User: The target is a bacterial ketopantoate reductase C-terminal domain-containing protein: MKILKNPFWEKFLLISAFSGVGAVTRVPIGIIRSFPETRKLLNDAMKEVMQVANARGVNLDQISLKKTWDFFDNLPPQGTASMQRDIMDGKPSELESQTGTIVRYGKESNVPTPINTFIYNSLLPVEKIARGLLNIAG

The starting minibinder is: SSILIKIVVNFFFALLFFPDIDDLIKEIKKLLKEIKKHIDTSDKKEIKQFLKFLLVALDYFEDINGVDDEEIDKLKKEIKKALKKVKN

A model of the two together, with the target as the first chain:
Amino acid sequence: MKILKNPFWEKFLLISAFSGVGAVTRVPIGIIRSFPETRKLLNDAMKEVMQVANARGVNLDQISLKKTWDFFDNLPPQGTASMQRDIMDGKPSELESQTGTIVRYGKESNVPTPINTFIYNSLLPVEKIARGLLNIAG
Amino acid sequence: SSILIKIVVNFFFALLFFPDIDDLIKEIKKLLKEIKKHIDTSDKKEIKQFLKFLLVALDYFEDINGVDDEEIDKLKKEIKKALKKVKN
């Protein structure tokens, strides 16, 4: 039986959740996946993305989640996301297009995204500072 | 070289956002060529880790795109052969 895939949403599940959790924890995947607290955080962030995708008619299921974890568990432990590195360097990042998209789609679809919303809100000030839209002095 | 492997993994990870399969194949070929040049001078554990990751990444990419690509199969065989050389 041939299963149709949505490769954009499969990749978005992986990249957006890893980027958000990486940016707030500021540690590489080796630490995120090995600490029970951050492993749960990453898993729960991914479940929100899956719920948002499903509400928008894209089937992301437990198979998608398992394949994404296989990728994370085999990623070299020093691996970091591009958005995470940009935020850590004080540079403009993909915050709006990645974590921001999850939050906006969640609102549009009546899907709660408390973890991704916390991540987005926590990172938004430094993103605005990096873009020259907010000054450190206030 | 372990710094090089780290940089290459992060670059490959960035490509996952919008990779064309032919571009992915090209990048993995380049990375494998670089790894082979440094096999004897690099940390064996890190080389094995990177080669195993390349296999998982190729499997993942085939799965999410729903493809069974002959050039990916050839790459997997080449990576497995390189893994045997590193095992000692």
């Amino acid at each position: 039986m041939k299963i149709l895939k949505n490769p954009f949403w499969e990749k978005f599940l992986l990249i957006s959740a890893f980027s958000g959790v990486g940016a707030v924890t500021r540690v590489p995947i080796g630490i995120i996946r090995s600490f029970p607290e951050t492993r749960k955080l990453l898993n729960d962030a991914m479940k929100e993305v899956m719920q948002v995708a499903n509400a928008r008619g894209v089937n992301l299921d437990q198979i998608s989640l398992k394949k994404t974890w296989d990728f994370f568990d085999n990623l070299p432990p020093q691996g970091t996301a591009s958005m995470q590195r940009d935020i850590m360097d004080g540079k403009p990042s993909e915050l709006e297009s990645q974590t921001g998209t999850i939050v906006r789609y969640g609102k549009e679809s009546n899907v709660p995204t408390p973890i991704n919303t916390f991540i987005y809100n926590s990172l938004l000030p430094v993103e605005k500072i990096a873009r020259g839209l907010l000054n450190i002095a206030g | 070289s372990s710094i090089l492997i780290k940089i290459v993994v992060n670059f490959f990870f960035a490509l996952l956002f919008f990779p064309d399969i032919d571009d992915l194949i090209k990048e993995i070929k380049k990375l494998l060529k670089e790894i082979k040049k440094h096999i004897d001078t690099s940390d064996k554990k890190e080389i094995k880790q990177f080669l195993k990751f390349l296999l998982v990444a190729l499997d993942y990419f085939e799965d999410i795109n729903g493809v069974d690509d002959e050039e990916i199969d050839k790459l997997k065989k080449e990576i497995k052969k390189a893994l045997k050389k590193v095992k000692n």

Where do they meet?

Reply: Binder helices 1 and 3 cover a hydrophobic patch around target L14, I15, F71, L75 and P76, bordered by charged E10, K11 and K67. The structures are models, so every effect on binding is a prediction.

User: Binder A57, in helix 3, grazes target F71. Suppose A57K were present. Would predicted binding be poorer?

Reply: Yes, far poorer, and no reliable pose emerges. A long, charged lysine probably cannot fit beside that ring.

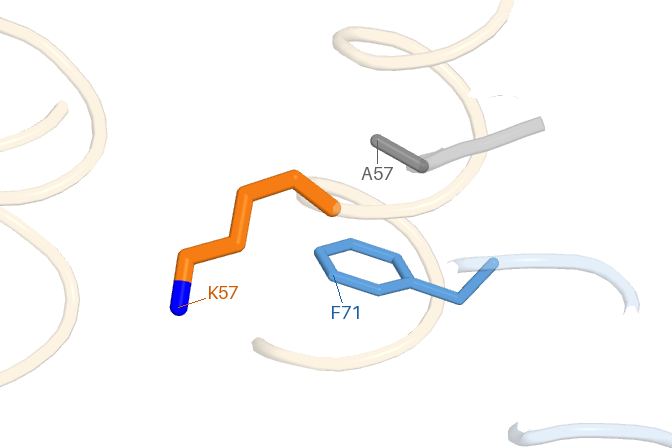
A57K beside target F71, with the old side chain gray, the new one orange and target residues blue. Throughout, dashed lines are the polar contacts of just the one model drawn; a bond that most other predictions lack is treated as absent in the text.

User: Binder V9, in helix 1, rests on target P76. Say we introduce V9Y. Predicted gain, loss or no real change?

Reply: No real change, so V9 stays. Tyrosine reaches target Q78 and G79 instead, and binder I64 picks up target P7, apparently an even trade.

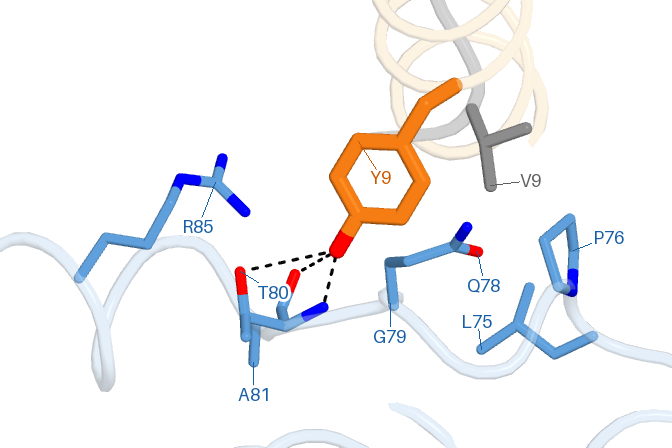
V9Y with target P76, Q78 and G79.

User: Binder Y60, in helix 3, hydrogen-bonds to the target's E10 backbone and touches L14, K67 and F71. In the model, does Y60W tighten or loosen the complex?

Reply: It tightens the complex and becomes the working design. Tryptophan gives up the hydrogen bond but adds target K11, so broader packing seems worth more here. Binder V56 also meets target D70, and binder D63 forms a salt bridge with target K5.

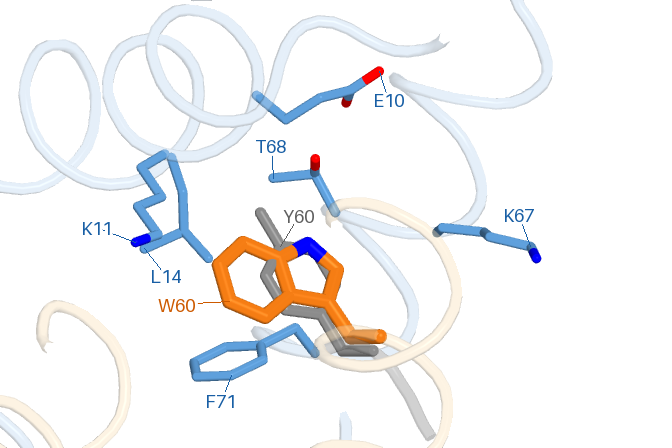
Y60W among target E10, K11, L14, K67 and F71.

User: In binder helix 3, F53 lies against target F71, N74, L75 and P76, D63 against K5 and K67, and I64 against E10 and K11. Do F53L, D63A and I64L together give the target a stronger predicted partner?

Reply: No, a much weaker one, with no dependable pose. A ring and a salt bridge disappear together, and this candidate alone cannot apportion blame.

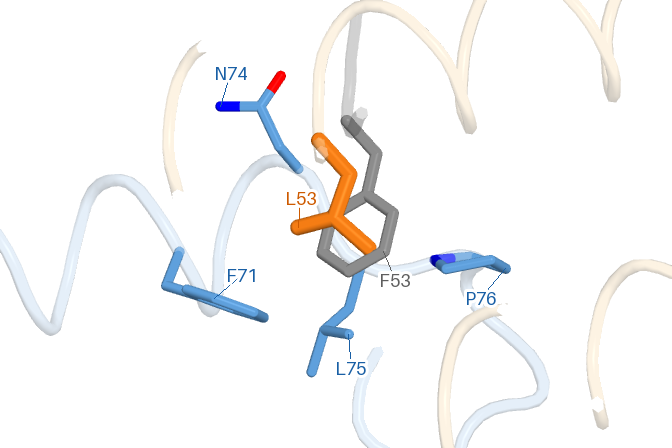
F53L with target F71, N74, L75 and P76.

User: Might F53N with I64E, replacing two of those same residues, be expected to bind more poorly?

Reply: Yes, much poorer binding is expected, and the model cannot place the binder with confidence. Both replacements make hydrophobic contacts polar, and the glutamate could repel target E10.

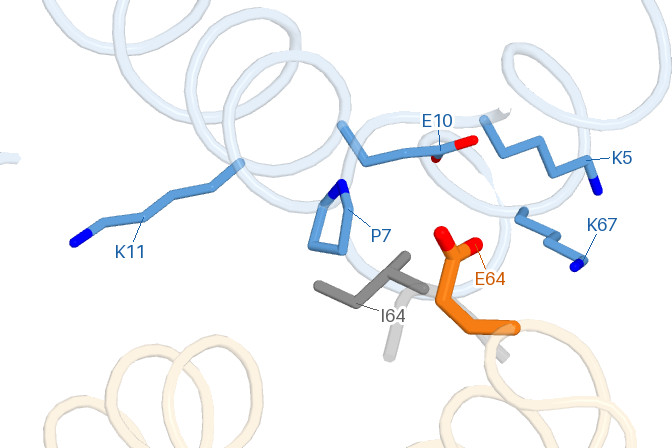
I64E near target E10 and K11.

User: Binder F17, in helix 1, touches target I15, while binder K52, in helix 3, brushes target N74. Is predicted binding worse after F17L and K52L?

Reply: Yes, far worse. L17 still touches I15, but L52 makes no lasting contact. These modest shifts do not explain so large a drop.

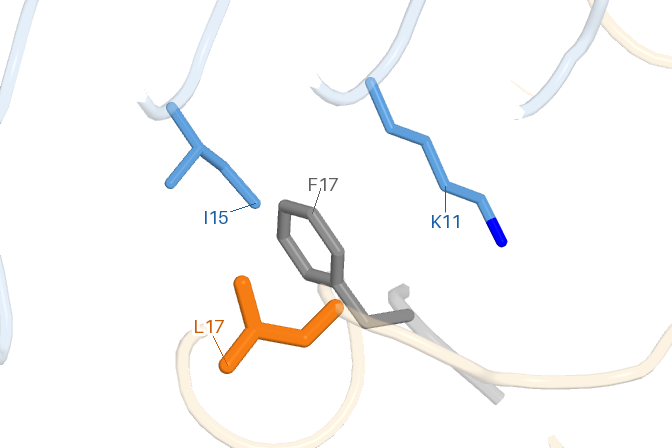
F17L near target K11 and I15.

User: Binder Q49, in helix 3, touches target P77, and binder F53 covers the F71 patch. Suppose Q49H and F53M were present. Would the modelled binder be poorer?

Reply: Yes, far poorer, without a trustworthy pose. Flexible methionine may substitute badly for a flat ring, though histidine could contribute.

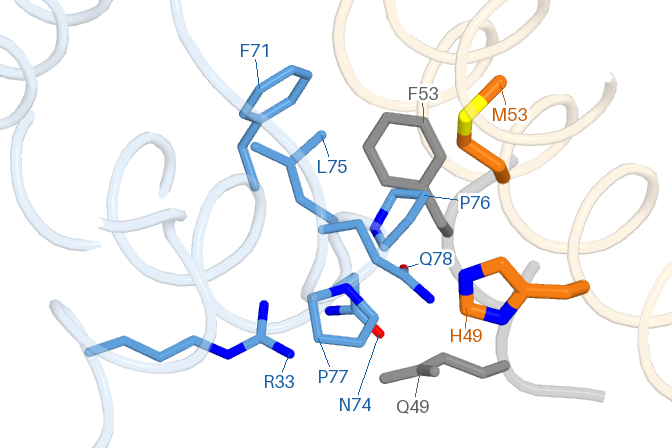
F53M and Q49H with target F71, N74, P76 and P77.

User: Binder W60 contacts target K11, L14, K67 and F71. Say we make W60V. Predicted gain, loss or no real change?

Reply: A large loss, with no convincing pose. Valine is probably too short to span the surface that tyrosine or tryptophan covers.

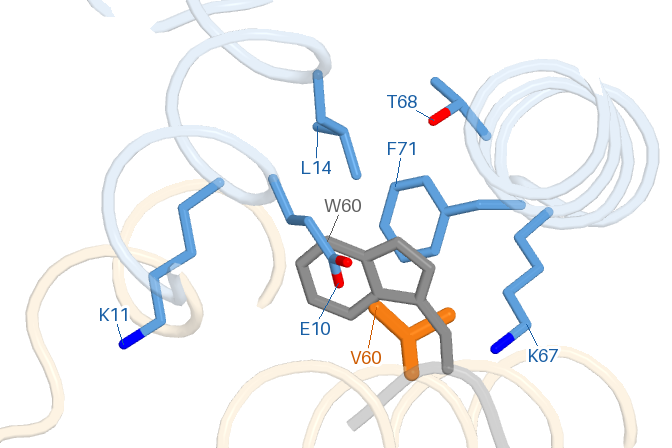
W60V among target K11, L14, K67 and F71.

User: Binder I64 sits against target E10 and K11. Does I64L alone tighten or loosen the modelled complex?

Reply: It loosens it greatly. Leucine keeps those neighbors and adds target P7, so the contacts offer no explanation. Isoleucine's particular branching may matter.

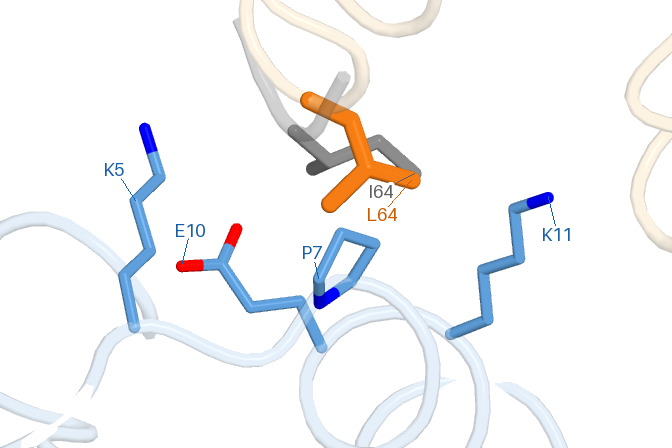
I64L with target P7, E10 and K11.

User: Does F53L alone, replacing the ring against target F71, N74, L75 and P76, make a stronger predicted partner?

Reply: No, a far weaker one, lacking a reliable pose. Hydrophobicity without the ring seems insufficient. Either this or I64L could account for the earlier triple replacement's result.

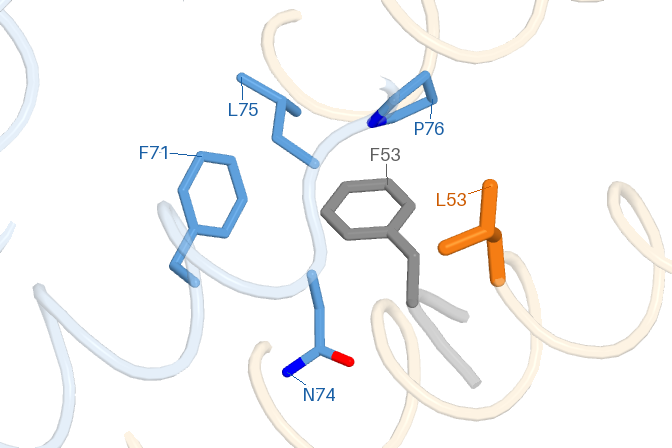
F53L against target F71, N74, L75 and P76.

User: In the working design, neither binder V9 nor F61, in helix 3, touches the target consistently. Might V9N with F61W be expected to bind more poorly?

Reply: No, it should bind better, and both replacements carry forward. N9 lightly meets target G79, T80 and R85, while W61 makes no lasting contact. Asparagine may suit that polar edge, or tryptophan may support the binder's fold, but their effects cannot be separated.

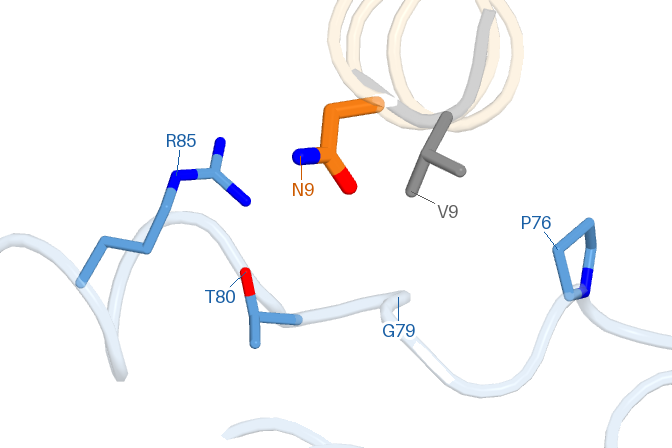
V9N near target G79, T80 and R85.

User: Binder W60 covers target K11, L14, K67 and F71, and binder D63 now forms salt bridges with target K5 and K67. Is predicted binding worse after W60Y and D63S?

Reply: Yes, it is worse. Tyrosine regains the E10 backbone hydrogen bond but loses K11. Serine hydrogen-bonds to K67, without either salt bridge. The earlier Y60W gain suggests that reversing it costs something, and the missing charge may too.

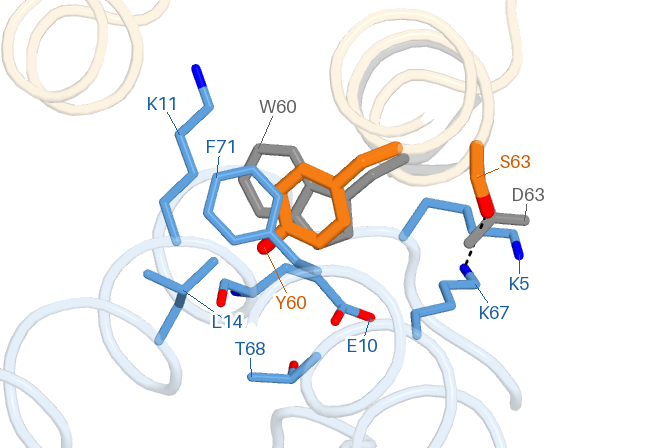
W60Y and D63S with target K5, E10, K11 and K67.

User: Suppose F53Y added a hydroxyl to the binder ring on target F71, N74, L75 and P76. Would predicted binding be poorer?

Reply: Yes, far poorer. Tyrosine keeps the same neighbors, though binder D63 stops packing against target K5. The contacts explain little, but the hydroxyl may be costly to bury.

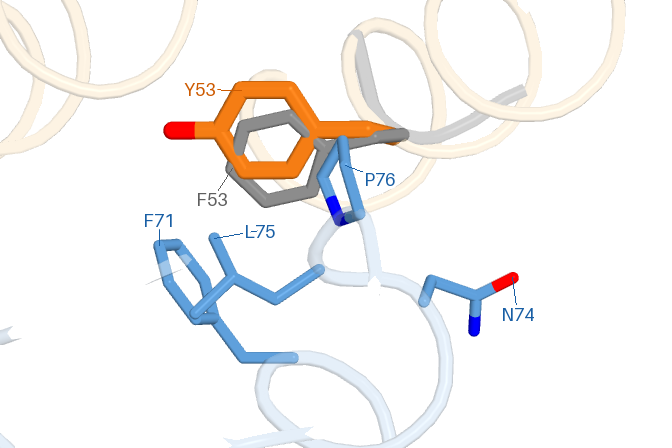
F53Y with target F71, N74, L75 and P76.

User: Binder F12, in helix 1, touches target L14, I15, F18 and F71. The binder's F13 and its loop residue F18 currently have no persistent target contact. Say we combine F12V, F13E and F18S. Predicted gain, loss or no real change?

Reply: A gain, making this the working design. V12 only skims target F71 and L75, E13 brushes target S82 and R85, and S18 stays clear. Less bulk might ease the fit, and glutamate could complement R85, but no single replacement can be credited.

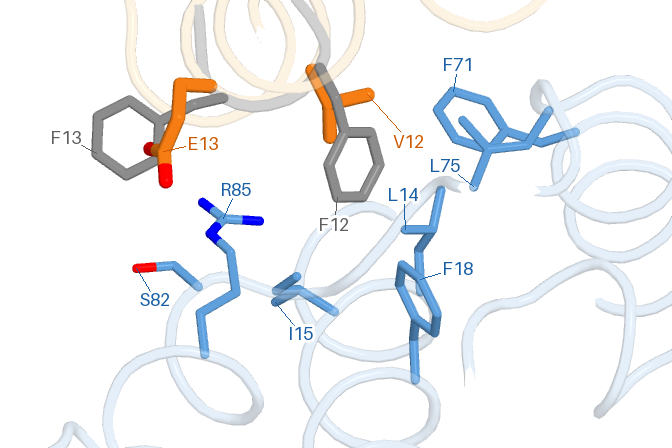
F12V and F13E with target F71, L75, S82 and R85.

User: Binder L16, in helix 1, leans on target K11 and I15. Does L16A tighten or loosen the modelled complex?

Reply: It loosens it, so L16 stays. Alanine retains only I15. Binder N9 gains a hydrogen bond to the target's T80 backbone, and binder E13 one to S82, but these apparently cannot repay the lost packing.

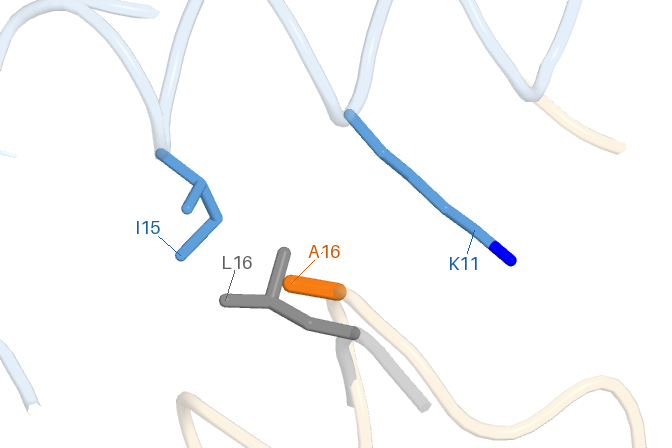
L16A beside target K11 and I15.

User: Binder I79, in helix 4, has no regular contact with the target. Does I79S make a stronger predicted partner?

Reply: Yes, a stronger one, and it is kept. Serine also stays off the target, yet binder V12, F17 and F50 gain packing on target F71, I15 and P76, respectively. Any effect is presumably indirect, perhaps through shifted helices.

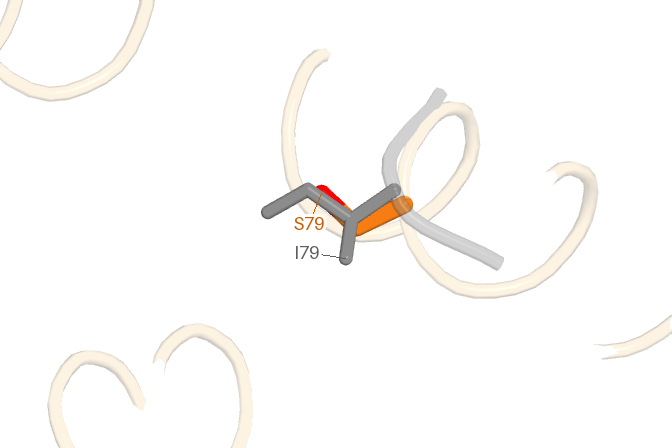
I79S, with no target residue close enough to be drawn.

User: Which design is best overall?

Reply: That candidate, carrying V9N, F12V, F13E, F18S, Y60W, F61W and I79S. It is predicted to bind far better than the start, with a confidently modelled interface: SSILIKIVNNFVEALLFSPDIDDLIKEIKKLLKEIKKHIDTSDKKEIKQFLKFLLVALDWWEDINGVDDEEIDKLKKESKKALKKVKN

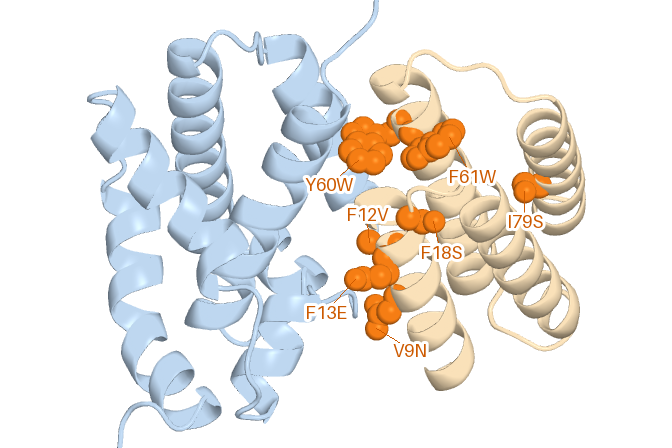
The final complex, with the target pale blue, the binder pale orange and side chains that differ from the start as orange spheres.

User: What does this target want from a binder?

Reply: The predictions favor a close-fitting helix 3. That means phenylalanine at binder position 53 against target F71 through P76, tryptophan at 60 across K11, L14, K67 and F71, isoleucine at 64 beside E10 and K11, and a small residue at 57. In helix 1, they favor leucine at 16 against target K11 and I15.

Evidence from combined replacements is less certain. It supports keeping binder D63 near target K5 and K67, retaining F17 and K52, and using a smaller residue at 12 with polar ones at 9 and 13. Binder E13 does, however, end up near the like-charged target E94.

The models argue against lysine at 57, shrinking 16 or 60, and even conservative replacements at 53 or 64. Positions away from the interface, such as 79, can also change predicted binding.